Side-chain substitutions in a nanobody against a bacterial DUF4258 protein

The starting design is a nanobody (VHH) that rests mainly through its CDR2 and CDR3 loops on a bacterial DUF4258 domain-containing protein. All structures and outcomes here are computed predictions, and none has been measured.

Target, possibly one domain of the full protein: MAEEKLYELSEHARESRRKRPVIRMEWIEEVLKQPQLVEGDSVDAELEHRLGRIQEYDGRALRVIVKKDTTPLRIITFYFDRKMRRRL

Starting design: DVQLVESGGGLVQPGGSLRLSCAASGFTFSDYSMSWFRQAPGKEREFIGAILDDGDFTYYADSEKGRFTISRDNSKNTLYLQMNSLRPEDTAVYYCAAIEGWYGSNLEDYEYWGQGTLVTVSS

Computed backbone of the complex, before any changes:
């Protein structure tokens, strides 16, 4: 059986992955599936931010930005948000 | 040691064009998203648009309706704002700002700010 794709990376997200190799895809997938916080983007209503702490990496908050209502879910970018670590 | 310095402001007639620059120093420019804001007399500072750290993604507020173009040159540590079809309502002090990560309209999220450059659009 072919595994159905839950998400796809944008061109920018693919480059972000090469730039930040410490961020593992398993962490991104967990935040997409079970986010601790979901926020709308402050300037683009088509974007949504999903956040979760990554215990394996010092409990740092991973922010994953996606385009809403896409199938598969289109990932725009991701990074560790140091301002949000204690707020989750 | 961090500096953002805007330049290129001045007096321009309605319908004219102007190109602003924002020169950055004291930090790794290519790791930061950059935004332009403006503040007209008696009004709050408002988001104009932004560009991601590598330049591949730009966002523009609806207020410009396609008249402005944001670009960056990471080899020169410089952010640009090309403004066309200027109107008197565009009269404001224009600021560049830097943020690590994703940009937005919330002023408190930006780590570094320039001092601004004045643009006056008047006949």
């Amino acid at each position: 059986m072919a595994e159905e794709k839950l998400y796809e990376l944008s061109e920018h997200a693919r480059e972000s992955r090469r730039k930040r190799p410490v961020i593992r895809m398993e962490w991104i997938e967990e935040v997409l599936k079970q986010p601790q916080l979901v926020e709308g983007d402050s300037v683009d209503a088509e974007l949504e931010h999903r956040l979760g702490r990554i215990q394996e990496y010092d409990g740092r908050a991973l922010r994953v930005i996606v385009k809403k209502d896409t199938t598969p879910l289109r990932i725009i970018t991701f990074y560790f948000d140091r301002k949000m670590r204690r707020r989750l | 040691d961090v500096q953002l310095v805007e330049s290129g402001g001045g007096l321009v007639q309605p319908g004219g064009s102007l190109r602003l620059s924002c020169a950055a120093s004291g930090f790794t420019f290519s790791d930061y998203s950059m935004s332009w804001f403006r503040q007209a007399p008696g009004k709050e500072r408002e988001f104009i648009g932004a560009i991601l750290d590598d330049g591949d993604f730009t966002y523009y507020a609806d207020s410009e309706k396609g008249r402005f173009t944001i670009s960056r040159d990471n080899s020169k540590n410089t952010l640009y704002l090309q403004m066309n079809s200027l109107r008197p309502e565009d009269t404001a002090v224009y600021y560049c700002a830097a943020i690590e990560g994703w940009y937005g309209s919330n002023l408190e999220d930006y780590e570094y700010w320039g001092q601004g450059t004045l643009v006056t659009v008047s006949s």

Numbering runs sequentially along each chain, with no antibody scheme. In the binder's CDR2, L52 lies against target H12, D54 hydrogen-bonds to that same helical residue, and D53 forms salt bridges with target K19 and R20. Binder F47, Y59 and Y103 gather around V43 in a target loop, while the backbone of binder S105 hydrogen-bonds to target S42.

In CDR3, binder W102 lies across the target's strand residues L47, H49, I65, I76, T77 and Y79. It also hydrogen-bonds to target D41 and, through its backbone, to Y79. Binder E100 pairs with target R82, and the backbone of binder D109 bonds to target K83.

Each mutant is built from and compared with the working design, the best one so far. All substitutions are in the binder.

Q: What does N106->E in CDR3 do to the starting design?

A: The mutant is less likely to bind, by the model. N106 only grazes target S42, yet with glutamate there the nanobody cannot be placed reliably. So light a contact does not explain the loss. N106 stays.

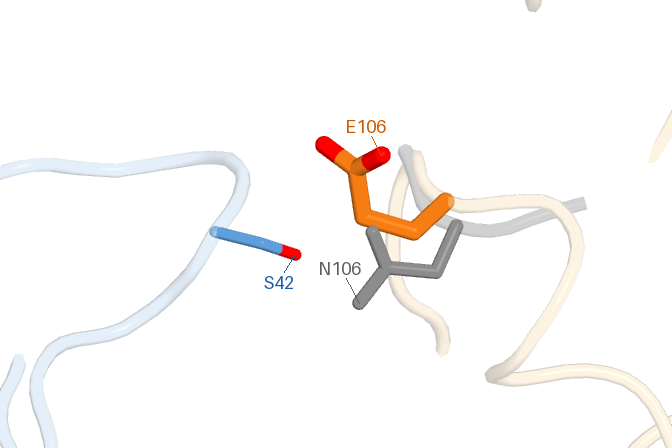
N106->E beside target S42, with the old side chain in gray, the new one in orange and the target in blue. In every panel, a dashed line is a polar contact in that particular model; the text goes by what most predictions agree on, which may be fewer bonds.

Q: How does G101->L, also in CDR3, fare?

A: It is about as likely to bind, by the model. Glycine hardly reaches target Y79, whereas leucine rests against it. However, binder E100 loses its salt bridge to target R82, and binder W102 and D109 lose their backbone hydrogen bonds to target Y79 and K83. The gain and losses may cancel, and G101 is kept.

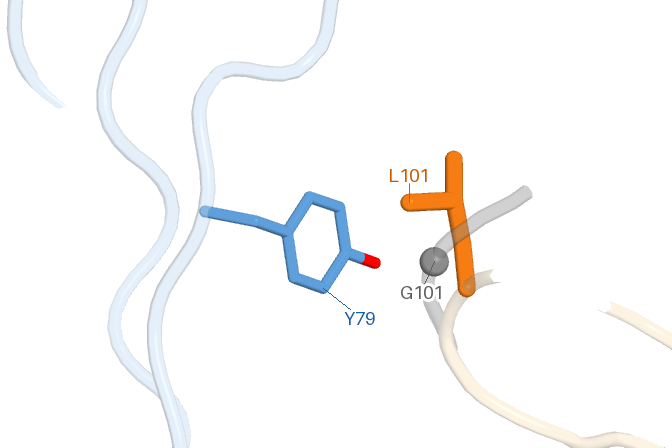
G101->L with target Y79.

Q: What follows from S105->Y?

A: A weaker binder is expected. Serine bonds through its backbone to target S42, while the tyrosine mutant has no dependable placement. A large, rigid ring may fit poorly against this target loop. The working design is unchanged.

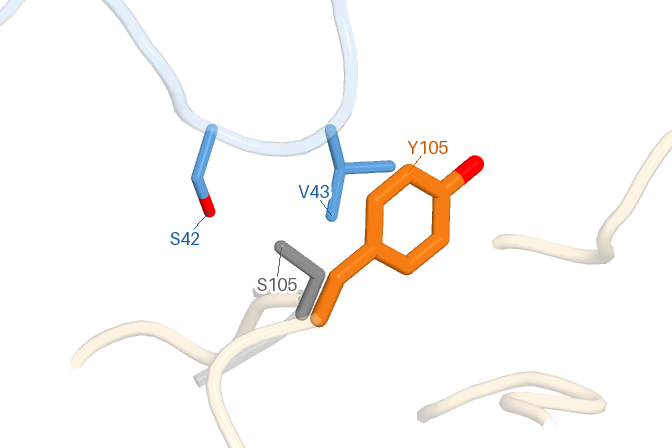
S105->Y with target S42 and V43.

Q: What about the uncharged substitution N106->T?

A: By the model, this mutant is less likely to bind, so it is dropped. Asparagine's faint contact with target S42 gives way to an uncertain complex. Since both glutamate and threonine do worse, charge alone is an unlikely cause. Asparagine may instead support the shape of CDR3.

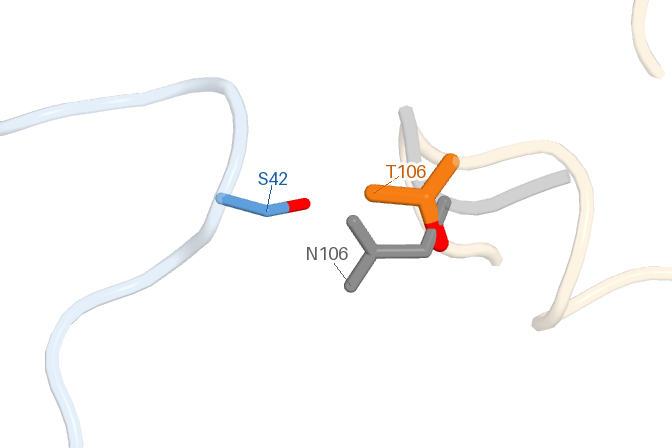
N106->T laid onto the working design's pose, with target S42.

Q: What happens with G104->Y?

A: The result is expected to be a weaker binder. G104 brushes target S42 and V43, and with tyrosine no clear binding arrangement emerges. There may be little room for a side chain, or the loop may need backbone angles that glycine adopts most easily. G104 remains.

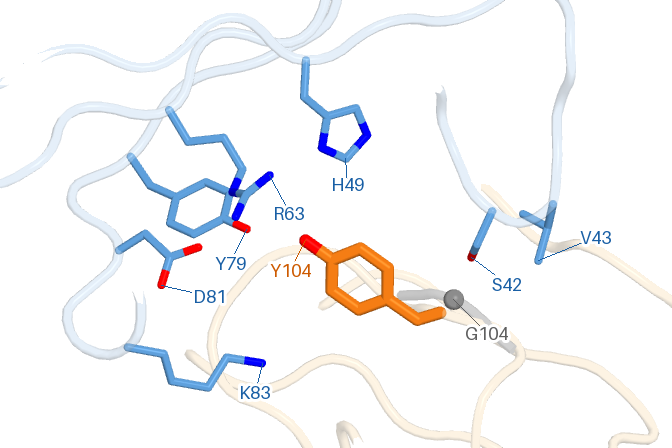
G104->Y among target S42, V43, H49, R63, Y79, D81 and K83.

Q: How does the pair D31->S/D54->S compare?

A: Predicted binding is about the same, and neither substitution is adopted. Position 31 in CDR1 has no lasting target contact with either side chain. At 54, a hydrogen bond to target H12 dwindles to a light touch, which suggests that this design does not depend on that bond.

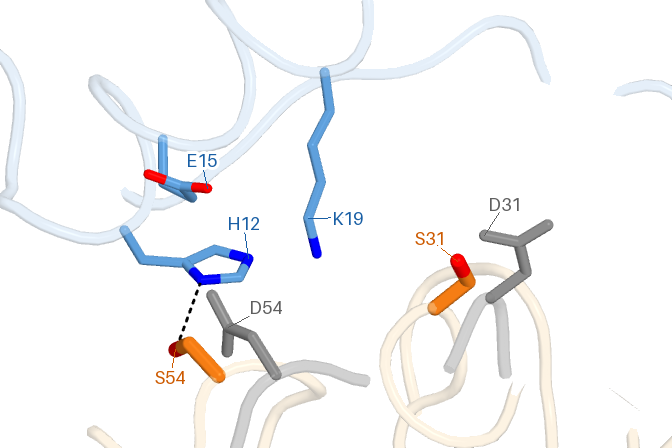
D31->S/D54->S with target H12, E15 and K19.

Q: What is the effect of Y103->F, which removes a hydroxyl?

A: The mutant is expected to bind about as well. Tyrosine leans on target V43, whereas phenylalanine only skims target D41. The contact with V43 from this position therefore seems dispensable. The working design keeps Y103.

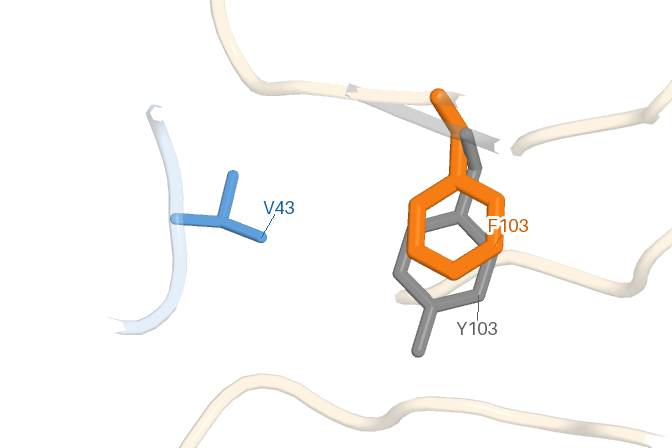
Y103->F with target V43.

Q: What comes of Y59->K/S105->L?

A: The model finds binding about equally likely, so the pair is not kept. Lysine still touches target V43 but lacks tyrosine's hydrogen bond to that residue's backbone and its contact with target D44. L105 preserves the backbone bond to target S42 and adds packing against S42 and V43. These effects may offset each other, and position 105 can evidently hold more than serine in this pairing.

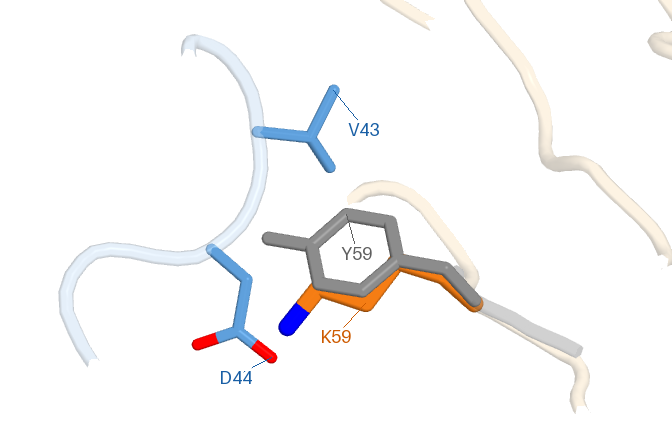
Y59->K with target V43 and D44.

Q: And D54->S/Y59->W?

A: Expected binding strength is essentially unchanged. S54 maintains the hydrogen bond to target H12, and binder D56 now bonds to H12 too. W59 rests on target V43 but gives up the backbone bond there and the contact with target D44. A gain at the helix may balance a loss at the loop. Neither substitution is carried forward.

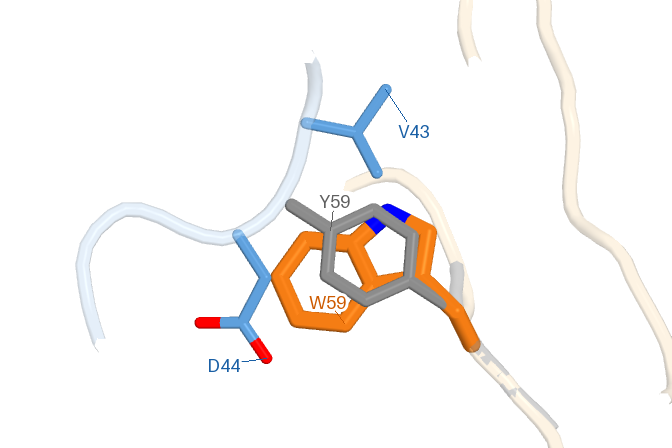
Y59->W with target V43 and D44.

Q: How does the design respond to W102->S/S105->R?

A: It becomes less likely to bind, by the model, and the pair is discarded. No trustworthy pose replaces the old contacts. Serine is probably too small to cover the target strands as tryptophan does, and arginine may be awkward beside target S42. The blame cannot be assigned to either alone.

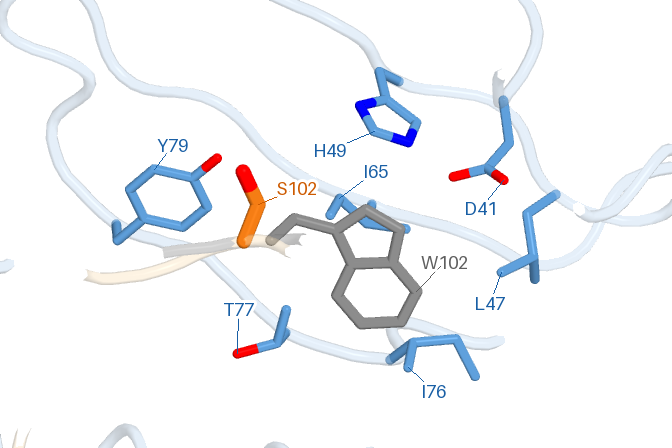
W102->S laid onto the working design's pose, with target D41, L47, H49, I65, I76, T77 and Y79.

Q: What does D54->S/F57->Y do in CDR2?

A: This mutant is expected to be a stronger binder. F57 has no consistent target contact, but Y57 lies against target H12 and I76, spanning helix and strand. S54 keeps the hydrogen bond to H12, and binder D56 gains both a bond and packing there. D54->S appears in earlier neutral pairs, which hints at a role for tyrosine without isolating it. Both substitutions enter the working design.

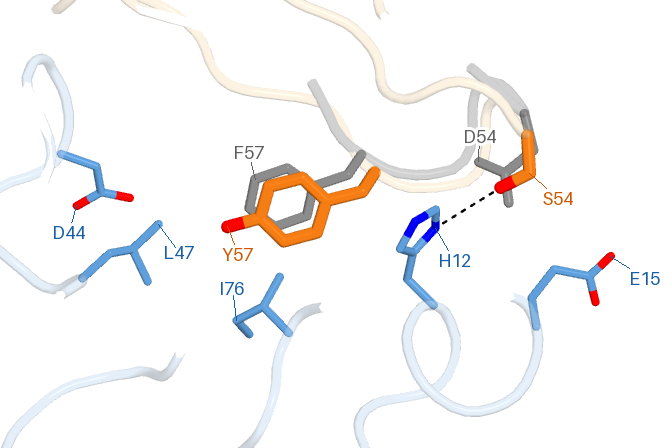
D54->S/F57->Y with target H12, E15, D44, L47 and I76.

Q: What is the result of W102->Q on its own?

A: By the model, binding is far less likely. Tryptophan covers the target strands and bonds to target D41 and Y79, while the glutamine mutant finds no convincing position. Glutamine can donate hydrogen bonds, so the missing ingredient is probably the broad aromatic face. W102 is retained.

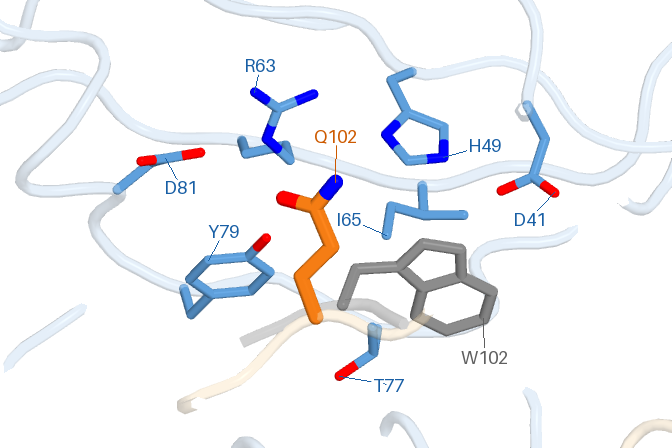
W102->Q laid onto the working design's pose, with target D41, H49, R63, I65, T77, Y79 and D81.

Q: How does D56->L fare?

A: A much stronger binder is expected, and L56 joins the working design. Aspartate touches and hydrogen-bonds to target H12, whereas leucine lies along E11, H12 and E15 of the target helix. Binder S54 also settles against H12, although binder D109 loses its backbone bond to target K83. Leucine plausibly helps by removing a negative charge near the glutamates and covering the nonpolar parts of their side chains.

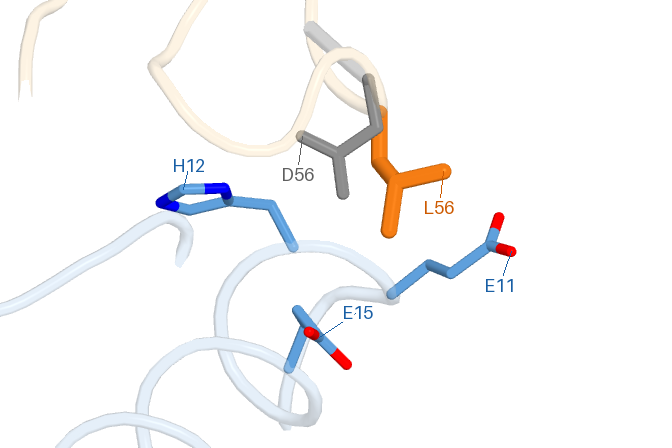
D56->L with target E11, H12 and E15.

Q: What happens with G104->I?

A: The mutant is far less likely to bind, by the model. Where glycine lightly meets target S42 and V43, isoleucine leaves the complex unresolved. Aromatic and branched replacements both do worse, supporting the inference that this position needs glycine's small size or flexibility. G104 stays.

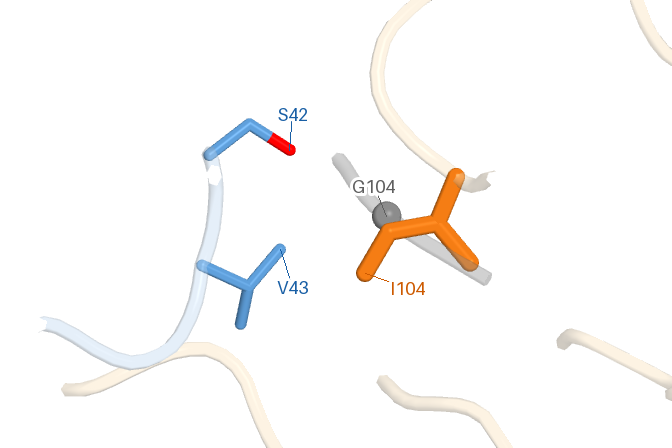
G104->I with target S42 and V43.

Q: How does D53->E/W102->Y compare?

A: It is expected to be a comparable binder and is not adopted. E53 holds the salt bridge to target R20, loses the one to K19 and touches H12, while binder L52 gains contact with target T77. Y102 still hydrogen-bonds to target D41 and lies against D41, H49, I65, T77 and Y79, though it lets go of L47, I76 and the backbone bond to Y79. Another aromatic ring with a hydrogen-bond donor seems adequate, at least alongside E53.

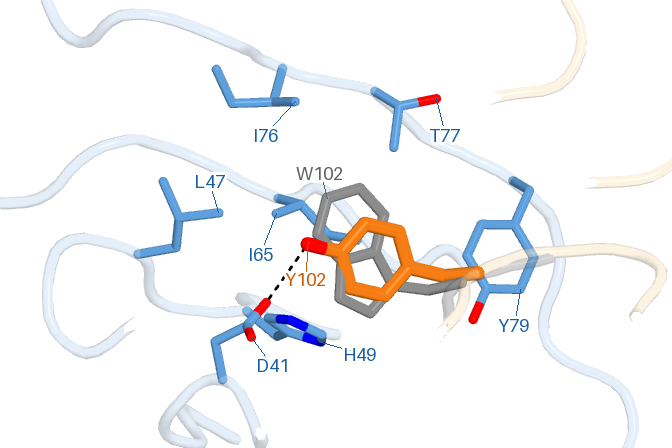
W102->Y with target D41, L47, H49, I65, I76, T77 and Y79.

Q: What follows from Y103->P?

A: The mutant is more likely to bind, by the model, and becomes the working design. Tyrosine's contact with target V43 disappears, and proline makes no persistent contact of its own. Binder L52 now reaches target T77, and binder W102 packs against target D41. Binder S105 trades its backbone bond to target S42 for a side-chain one, while binder Y59 loses its bond to the target V43 backbone. The benefit is probably indirect, with proline restraining CDR3 in a suitable shape.

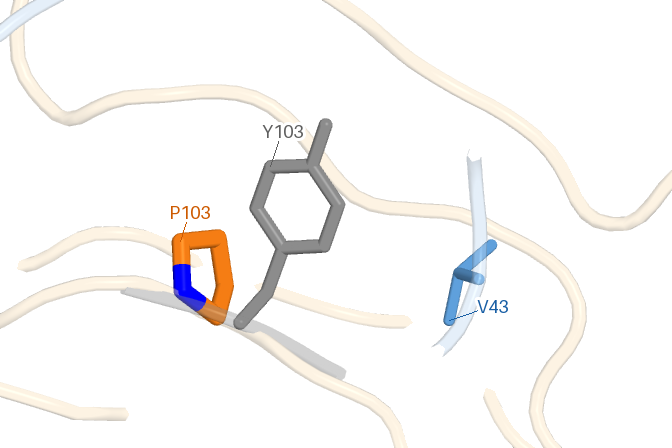
Y103->P with target V43.

Q: What comes of L52->Y/Y59->W?

A: A much weaker binder is expected, so the pair is set aside. Y52 keeps leucine's contacts with target H12 and T77 and adds a hydrogen bond to T77. W59 holds target V43 but loses D44. Binder S54 and W102 stop packing against target H12 and D41 respectively, and binder S105 returns to its backbone bond. Meanwhile binder Y57 gains contact with target H12, and binder D109 a backbone bond to target K83. These mixed changes do not explain so large a drop. Y59->W is tolerated in an earlier pair, so crowding at 52 is possible but unproven.

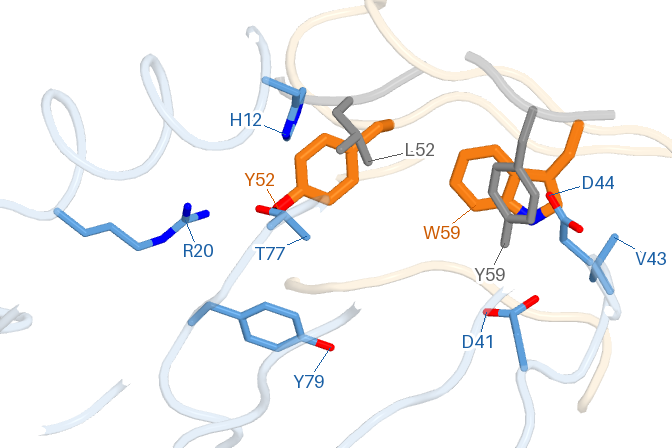
L52->Y/Y59->W with target H12, R20, D41, V43, D44, T77 and Y79.

The best design overall carries D54->S/D56->L/F57->Y/Y103->P. It is expected to be a much stronger binder than the start, and its interface is modelled with confidence.

Final design: DVQLVESGGGLVQPGGSLRLSCAASGFTFSDYSMSWFRQAPGKEREFIGAILDSGLYTYYADSEKGRFTISRDNSKNTLYLQMNSLRPEDTAVYYCAAIEGWPGSNLEDYEYWGQGTLVTVSS

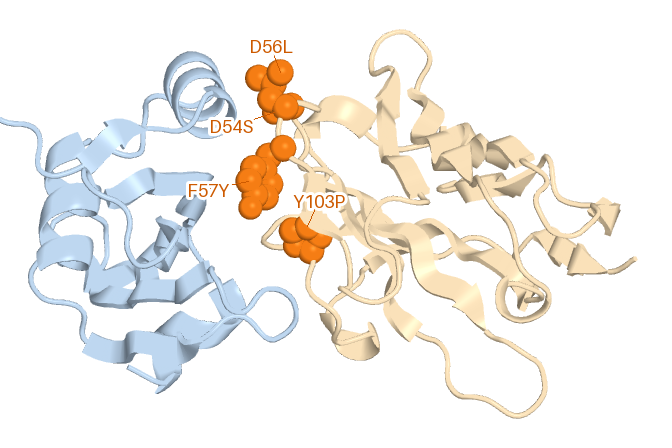
The whole final complex, with the target in pale blue, the binder in pale orange and the side chains that differ from the start as orange spheres.

Against this target, the predictions favor an aromatic hydrogen-bond donor at binder position 102, covering the target strands and reaching D41. Tryptophan serves, as does tyrosine when paired with E53. Along the target helix bearing E11, H12 and E15, they strongly favor leucine over aspartate at binder 56. They also favor binder S54 and Y57 together, which end up against target H12 and I76. In CDR3 they prefer proline at 103, glycine at 104 and asparagine at 106, probably for loop shape, since these residues make little direct contact.

Around that core, binder L52 rests on target H12 and T77, binder F47 and Y59 cover target V43, and binder S105 bonds to target S42. The binder's acidic D31, D53, E100 and D109 pair with target K19, R20, R82 and K83 respectively, though no mutant shows any of these bridges to be essential. The predictions argue against giving up the ring at 102, adding bulk at 104, placing tyrosine at 105 or glutamate or threonine at 106, and enlarging 52 and 59 together.